# Side-chain changes in a minibinder against an Actinomycetota response regulator

The target is a two-component system response regulator from Actinomycetota, possibly a single domain of it.

Target sequence: MVREGLRRALETRQSFSIYEASSIDEARAQIARVNPNLLILDINLPDGSGLEIAQWVRSLSQSVAIVILTLNEKDEFVIAAMKAGASAFVNKSAPLADFLAAVDHALLSPATFSAQDLAGALNRKTETFGLSQRELQILATLHMGQPLKELSASLFISESTLKTHLNTIYRKLEVSNRTQAVKKAQQSGLSE

Starting binder: MEITERVEYTITPDEDGETIEITTYTTIRDGNRTVDQEFRQRFRVRRDGSISLSISMRITITEN

Co-folded model of the target and the binder:
Amino acid sequence: MVREGLRRALETRQSFSIYEASSIDEARAQIARVNPNLLILDINLPDGSGLEIAQWVRSLSQSVAIVILTLNEKDEFVIAAMKAGASAFVNKSAPLADFLAAVDHALLSPATFSAQDLAGALNRKTETFGLSQRELQILATLHMGQPLKELSASLFISESTLKTHLNTIYRKLEVSNRTQAVKKAQQSGLSE
Amino acid sequence: MEITERVEYTITPDEDGETIEITTYTTIRDGNRTVDQEFRQRFRVRRDGSISLSISMRITITEN
């Protein structure tokens, strides 16, 4: 069971007093009784979402570390966890070392949010003309006016690779050249 | 050649929702040459659930 392995790992690394709850109602009672400095929450609980607990606790304290642990639901739940005031978002299938690192970071910086793919989750919910992360990076450089040789050098790719990316970018933006791509990005609000 | 990368996250609430800014700093050192790349993604997450993205890139090249 994942819970048993996590319990043993935490007990080995630090002197934790571990308390468990299997529902929102139990968690509220335990939190009120124990006043913990670390919460490890599953989003899916029998009586609702663990994010309700995260939001409640964060409304009362900026010093409690809140780690969300879940199997699936990357995009919507990553964003929801961030908005609820969580300190970290970790997939249950991730290596145990990654979980322990997230816990350590959350304890040091409980008011900040950390997740492995926050940018990816946000991009998938955003209109980007179907551009990839790499294509977005390249598009963001085009307004500089540098010759392609210099631009490819600063991006650490070959000029041939850059031209291939540009052709794909132009097709996805439905434009024909660099000047039109820069203009399209500005007009759509994609570039500043 | 040495490559380092750092990612920063900033969340700023406003009247219509939140702005999430993700900045990726990449430093590449190759001999006397240092290239610093700053890729910024600004997501505006509105109260109605819509999300818009603004991007920018800054590249600084330094040689000794």

All structures and effects here are computed rather than measured, with each outcome resting on a prediction model's score for the interface.

## Ile20 to Gln, Ile22 to Thr, Phe39 to Tyr and Ser54 to Lys

These four binder changes together ranked lower than the starting design, which remained the reference. Gln20 kept target Met82 but lost Leu122, Thr22 left target Leu118 and only grazed Ala119, and Tyr39 kept target Gln137 but lost Leu136 and Ala140. Lys54 made little contact. Polar groups probably suited these hydrophobic surfaces poorly, though no single change can be blamed.

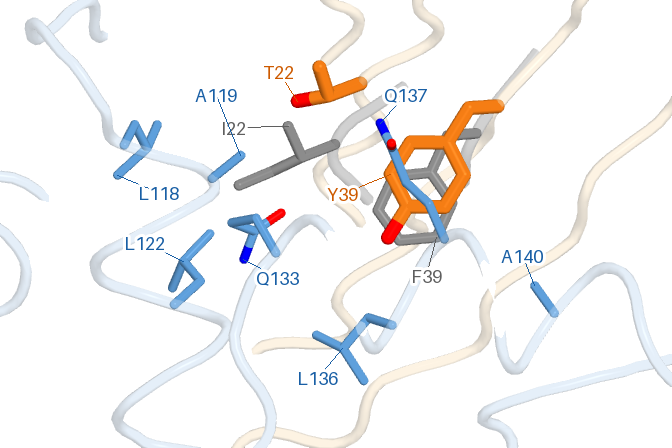
Phe39 to Tyr and Ile22 to Thr near target Leu118, Ala119, Leu136 and Gln137, with old side chains gray, new ones orange and target residues blue. The close-ups each come from a single predicted structure, whose polar contacts are dashed; only those that persist from model to model count as bonds in the text.

## Phe39 to Leu

Leucine at binder position 39, in strand 3, was predicted to be harmful. Phe39 had rested on the target helix bearing Leu136, Gln137 and Ala140. The candidate could not be placed with confidence, so we can only infer that the broad, nonpolar ring mattered.

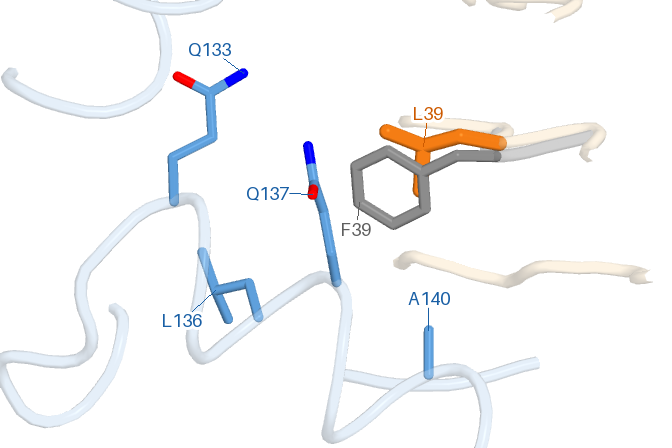
Phe39 to Leu beside target Leu136, Gln137 and Ala140.

## Met57 to Leu

Changing Met57 to Leu in binder strand 4 was expected to hurt. Both side chains lay against target Ala140 and Thr141, so the contacts do not explain the loss.

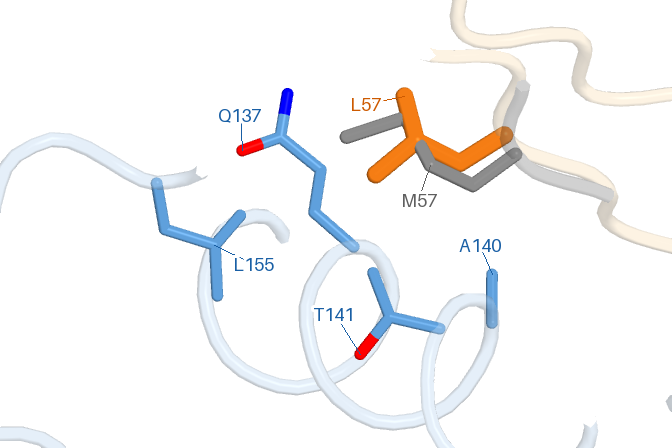
Met57 to Leu beside target Ala140 and Thr141.

## Phe43 to Leu

With Phe43 changed to Leu, the binder was predicted to bind more weakly. The ring, on strand 3, had covered target Leu122 and Asn123, whereas leucine reached only Leu122. The smaller side chain apparently covered too little of this helix.

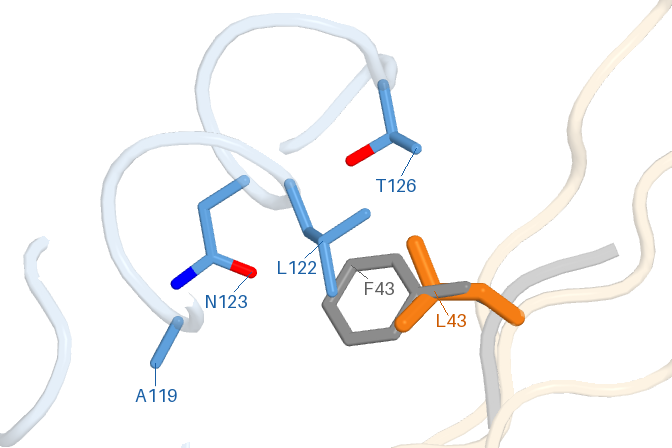
Phe43 to Leu beside target Leu122 and Asn123.

## Gln37 to His, Phe43 to Asp, Ser52 to Gln and Ile55 to Ala

This combination was inferior by the score, and its placement on the target was uncertain. In the reference, Gln37 hydrogen-bonded to the backbone of target Ser154, Ser52 brushed target Thr126, and Ile55 sat among target Leu136, Leu139, Ala140 and Leu190. Removing the large hydrophobic groups at 43 and 55 is a plausible cause, but the effects cannot be separated.

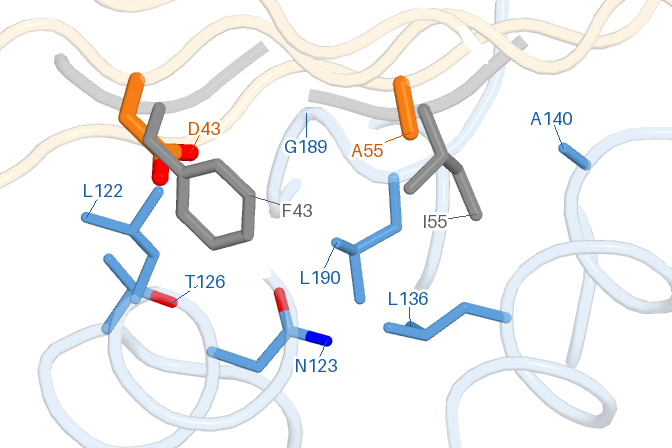
Ile55 to Ala and Phe43 to Asp near target Leu122, Asn123, Leu136 and Leu190.

## Ile51 to Phe

Replacing Ile51 with Phe in strand 4 left the ranking about the same, and was not kept. Either residue lay against target Lys125 and Thr126. Elsewhere, binder Glu18 gained a salt bridge to target Lys83, while binder Val35 lost target Phe156.

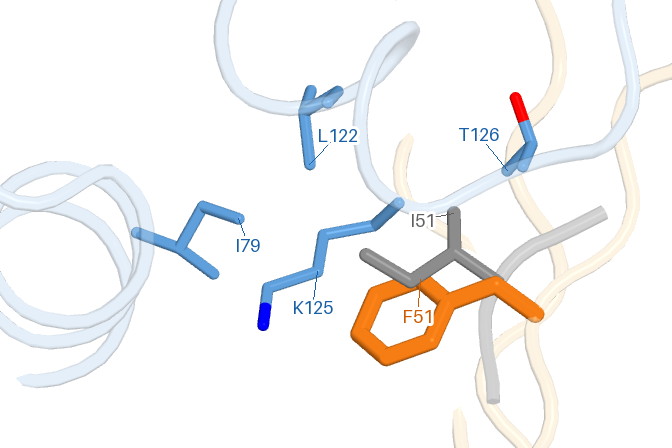
Ile51 to Phe beside target Lys125 and Thr126.

## Val7 to Thr, Glu8 to Val, Glu18 to Val and Arg46 to Tyr

This set was predicted to be harmless but brought no gain, so the reference stood. Binder positions 7, 8 and 46 had no consistent target contact before or after. Val18 gave up the contact Glu18 had made with target Lys83, which suggests that it was dispensable.

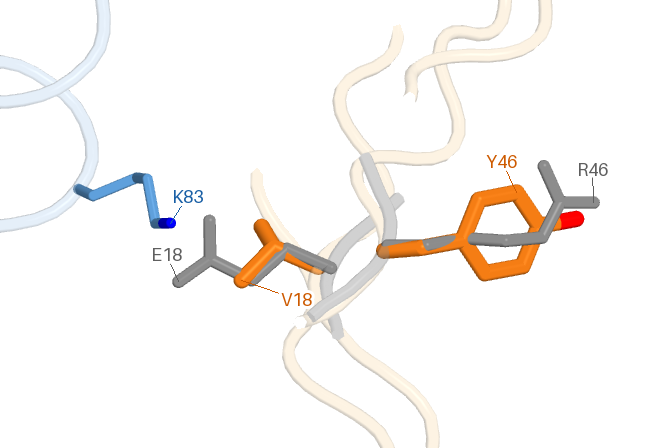
Glu18 to Val and Arg46 to Tyr, with target Lys83.

## Ser54 to Tyr

Tyrosine in place of Ser54 ranked higher, and this candidate became the reference. From strand 4, serine had only skimmed the target's terminal loop, Gly189 to Glu192. Tyrosine lay against Ser191 and Glu192 and hydrogen-bonded to the latter. A ring with a hydroxyl seems to supply both surface and polarity, where the earlier lysine had scarcely engaged the loop.

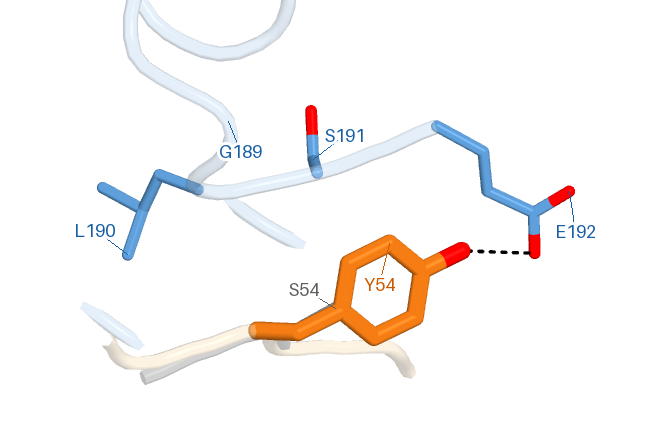
Ser54 to Tyr beside target Gly189, Leu190, Ser191 and Glu192.

## Leu53 to Ile

Swapping Leu53 for its isomer Ile was expected to hurt. In the reference, this strand 4 leucine touched target Leu190, while isoleucine touched target Thr126 instead. Branching nearer the backbone may have cost it the better hydrophobic partner.

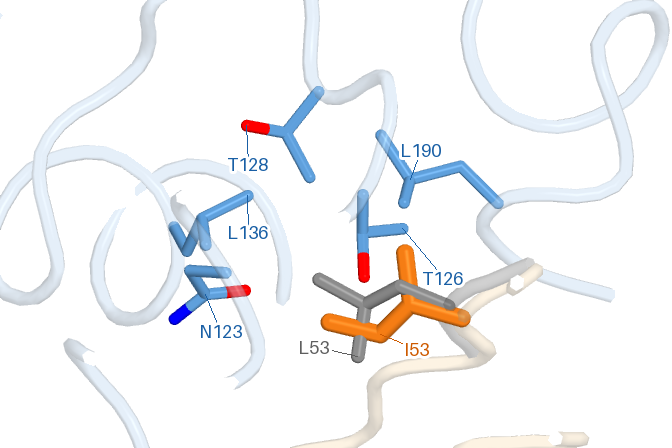
Leu53 to Ile near target Thr126 and Leu190.

## Ile59 to Val

Shortening Ile59 to Val, further along strand 4, made no appreciable difference to the score and was not carried forward. Valine kept the contact with target Ser154 and also touched Met144, so the extra carbon appeared unnecessary.

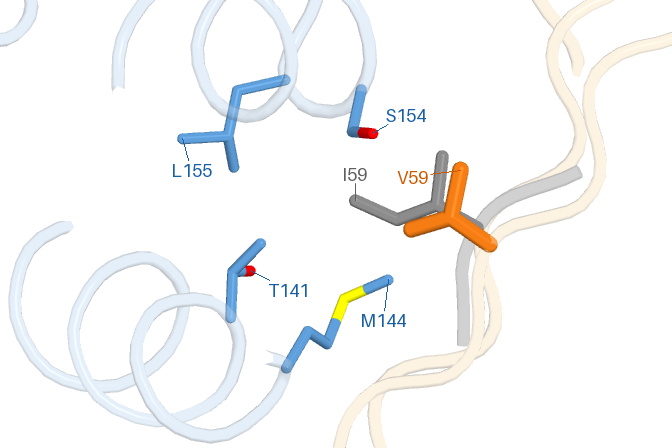
Ile59 to Val beside target Met144 and Ser154.

## Gln37 to Trp

The candidate with Gln37 changed to Trp was predicted to bind more tightly and took over as the reference. This strand 3 residue kept its hydrogen bond to the backbone of target Ser154 and added packing against Leu155. The indole can donate a hydrogen bond while covering nonpolar surface, which probably outweighed lost contacts such as binder Phe39 with target Ala140.

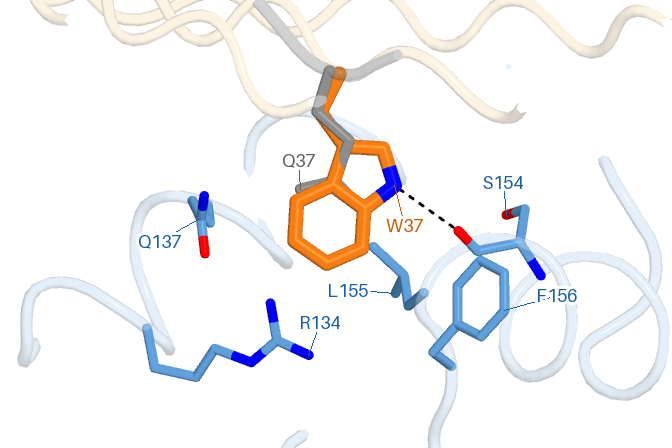
Gln37 to Trp beside target Ser154, Leu155 and Phe156.

## Ile55 to Tyr

Changing Ile55 to Tyr ranked far lower. The backbone hydrogen bond from strand 4 to target Leu190 survived, as did packing on Leu136 and Leu190, but contact with Leu139 and Ala140 disappeared. A long, polar-tipped ring probably fitted badly in a site suited to a compact hydrophobic group.

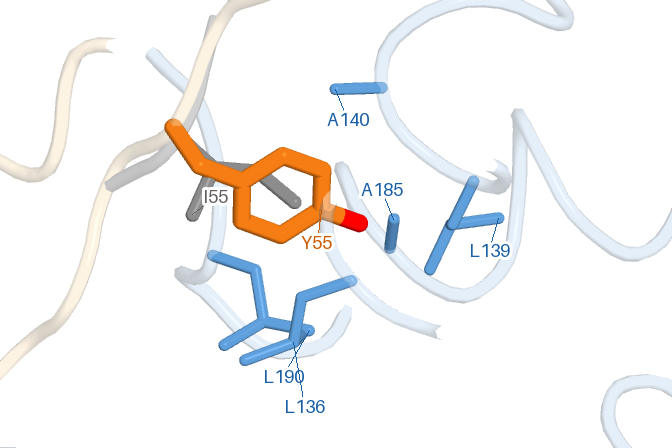
Ile55 to Tyr among target Leu136, Leu139, Ala140 and Leu190.

## Pro13 to Arg

On its own, Pro13 to Arg was predicted to be neutral, and the reference was unchanged. Proline, in strand 1, had made no lasting target contact, while arginine hydrogen-bonded to the backbone of target Met82. Binder Ile22 and Ile55 lost target Leu118 and Leu139 respectively, perhaps offsetting the new bond.

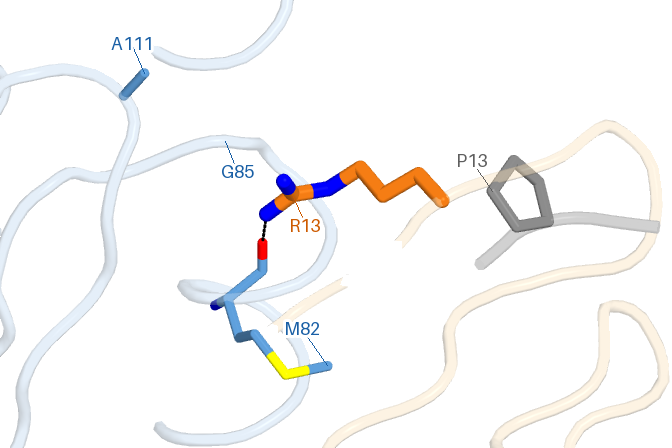
Pro13 to Arg near target Met82, Gly85 and Ala111.

## Met1 to His, Ile11 to Phe, Pro13 to Arg and Val35 to Met

Together these changes were superior by the score, and all four entered the reference. In strand 1, Phe11 kept isoleucine's contact with target Met82 and extended to Thr112 and Phe113. Arg13 hydrogen-bonded to the backbones of target Met82 and Ala111, despite lying near the like charge of target Arg58.

Binder His1 touched target Phe156 as methionine had, and Met35 added target Ser154 to valine's contact with Phe156. Broader coverage of both patches may explain the gain. Arg13 had not sufficed alone, and the other changes were not isolated.

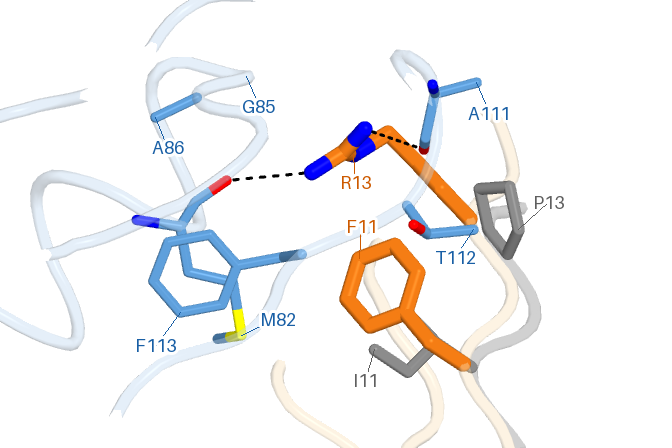
Ile11 to Phe and Pro13 to Arg near target Met82, Ala111, Thr112 and Phe113, with the old binder laid onto the new pose.

## Thr23 to Ile

Thr23 to Ile, in strand 2, ranked about level with the reference and was not adopted. Neither residue held a contact with the target. Binder Tyr54 lost its hydrogen bond to target Glu192, hinting that this bond was not essential.

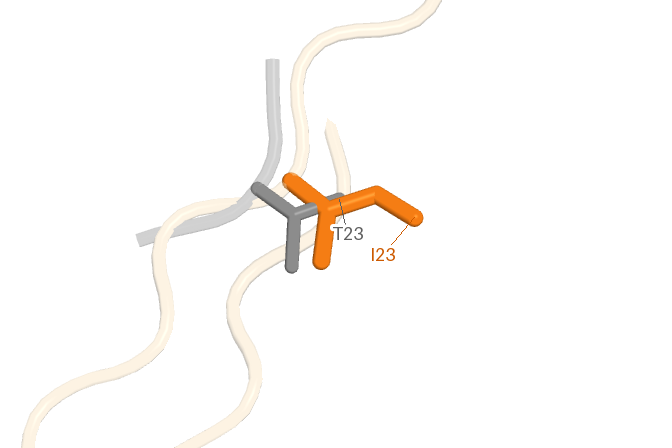
Thr23 to Ile, with no target residue close enough to draw.

## Glu18 to Asp

Trimming Glu18 to Asp was predicted to be harmless, without displacing the reference. Both acids, on strand 2, only grazed target Met82 and Lys83, so there was probably little to lose.

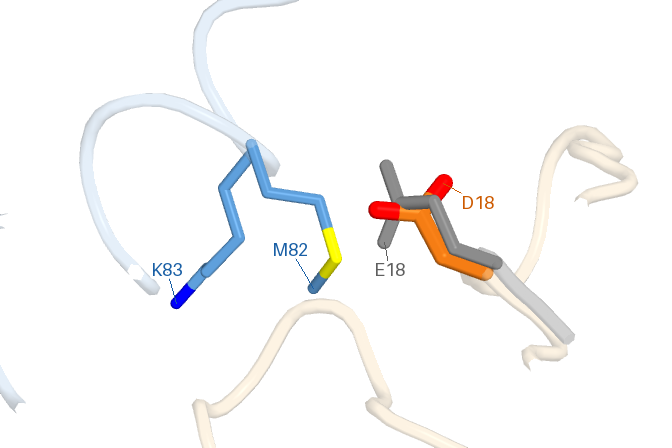
Glu18 to Asp near target Met82 and Lys83.

## Ile55 to Glu

With Glu replacing Ile55, the binder was predicted to bind more weakly. Glutamate lost the packing on target Leu136, Ala140 and Leu190 and the backbone hydrogen bond to Leu190, merely brushing Gly189 as the binder shifted position. Burying a carboxylate is costly, so this result again pointed to a need for a well-fitting hydrophobic group.

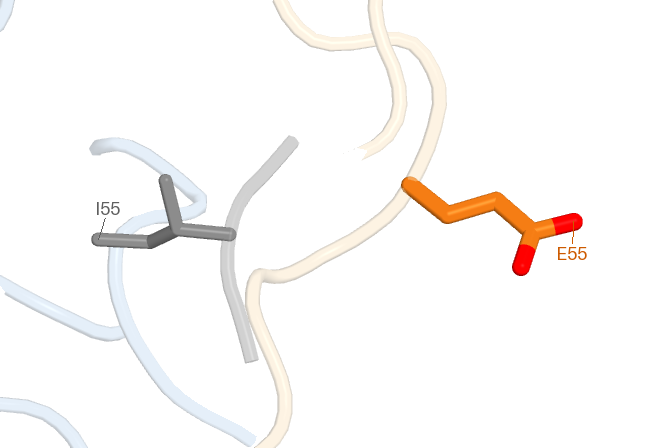
Ile55 to Glu, with the old binder laid onto the new pose and no target residue close enough to draw.

## The resulting design and what the predictions favor

The best design carried Ser54 to Tyr, Gln37 to Trp, Met1 to His, Ile11 to Phe, Pro13 to Arg and Val35 to Met. It ranked far higher than the start, with a confidently predicted interface.

Final binder: HEITERVEYTFTRDEDGETIEITTYTTIRDGNRTMDWEFRQRFRVRRDGSISLYISMRITITEN

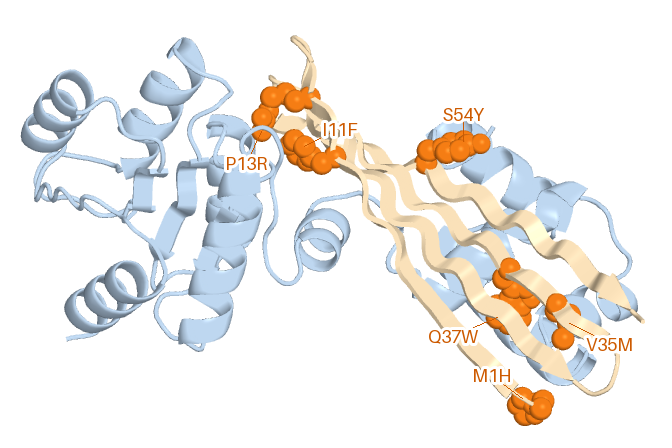
The final complex, with the target pale blue, the binder pale orange and side chains that differ from the start as orange spheres.

The predictions favor a hydrophobic binder face along strands 3 and 4. Ile55 suits target Leu136, Ala140 and Leu190, with its backbone bonded to Leu190, and is best flanked by Leu53 and Met57. Phenylalanine is preferred at binder position 39, against target Leu136 and Gln137, and at 43, against target Leu122 and Asn123.

Around this core, they favor aromatics that can also hydrogen-bond: Trp37 at target Ser154 to Phe156, and Tyr54 at target Ser191 and Glu192. Binder His1, Phe11, Arg13 and Met35 are supported only as a group, while positions 18, 23, 51 and 59 tolerated the changes tried.

The predictions argue against tyrosine or glutamate at binder position 55, leucine at 39, 43 or 57, and isoleucine at 53. Less certainly, they discourage polar replacements for Ile20 and Ile22, which cover target Met82, Leu118, Ala119 and Leu122.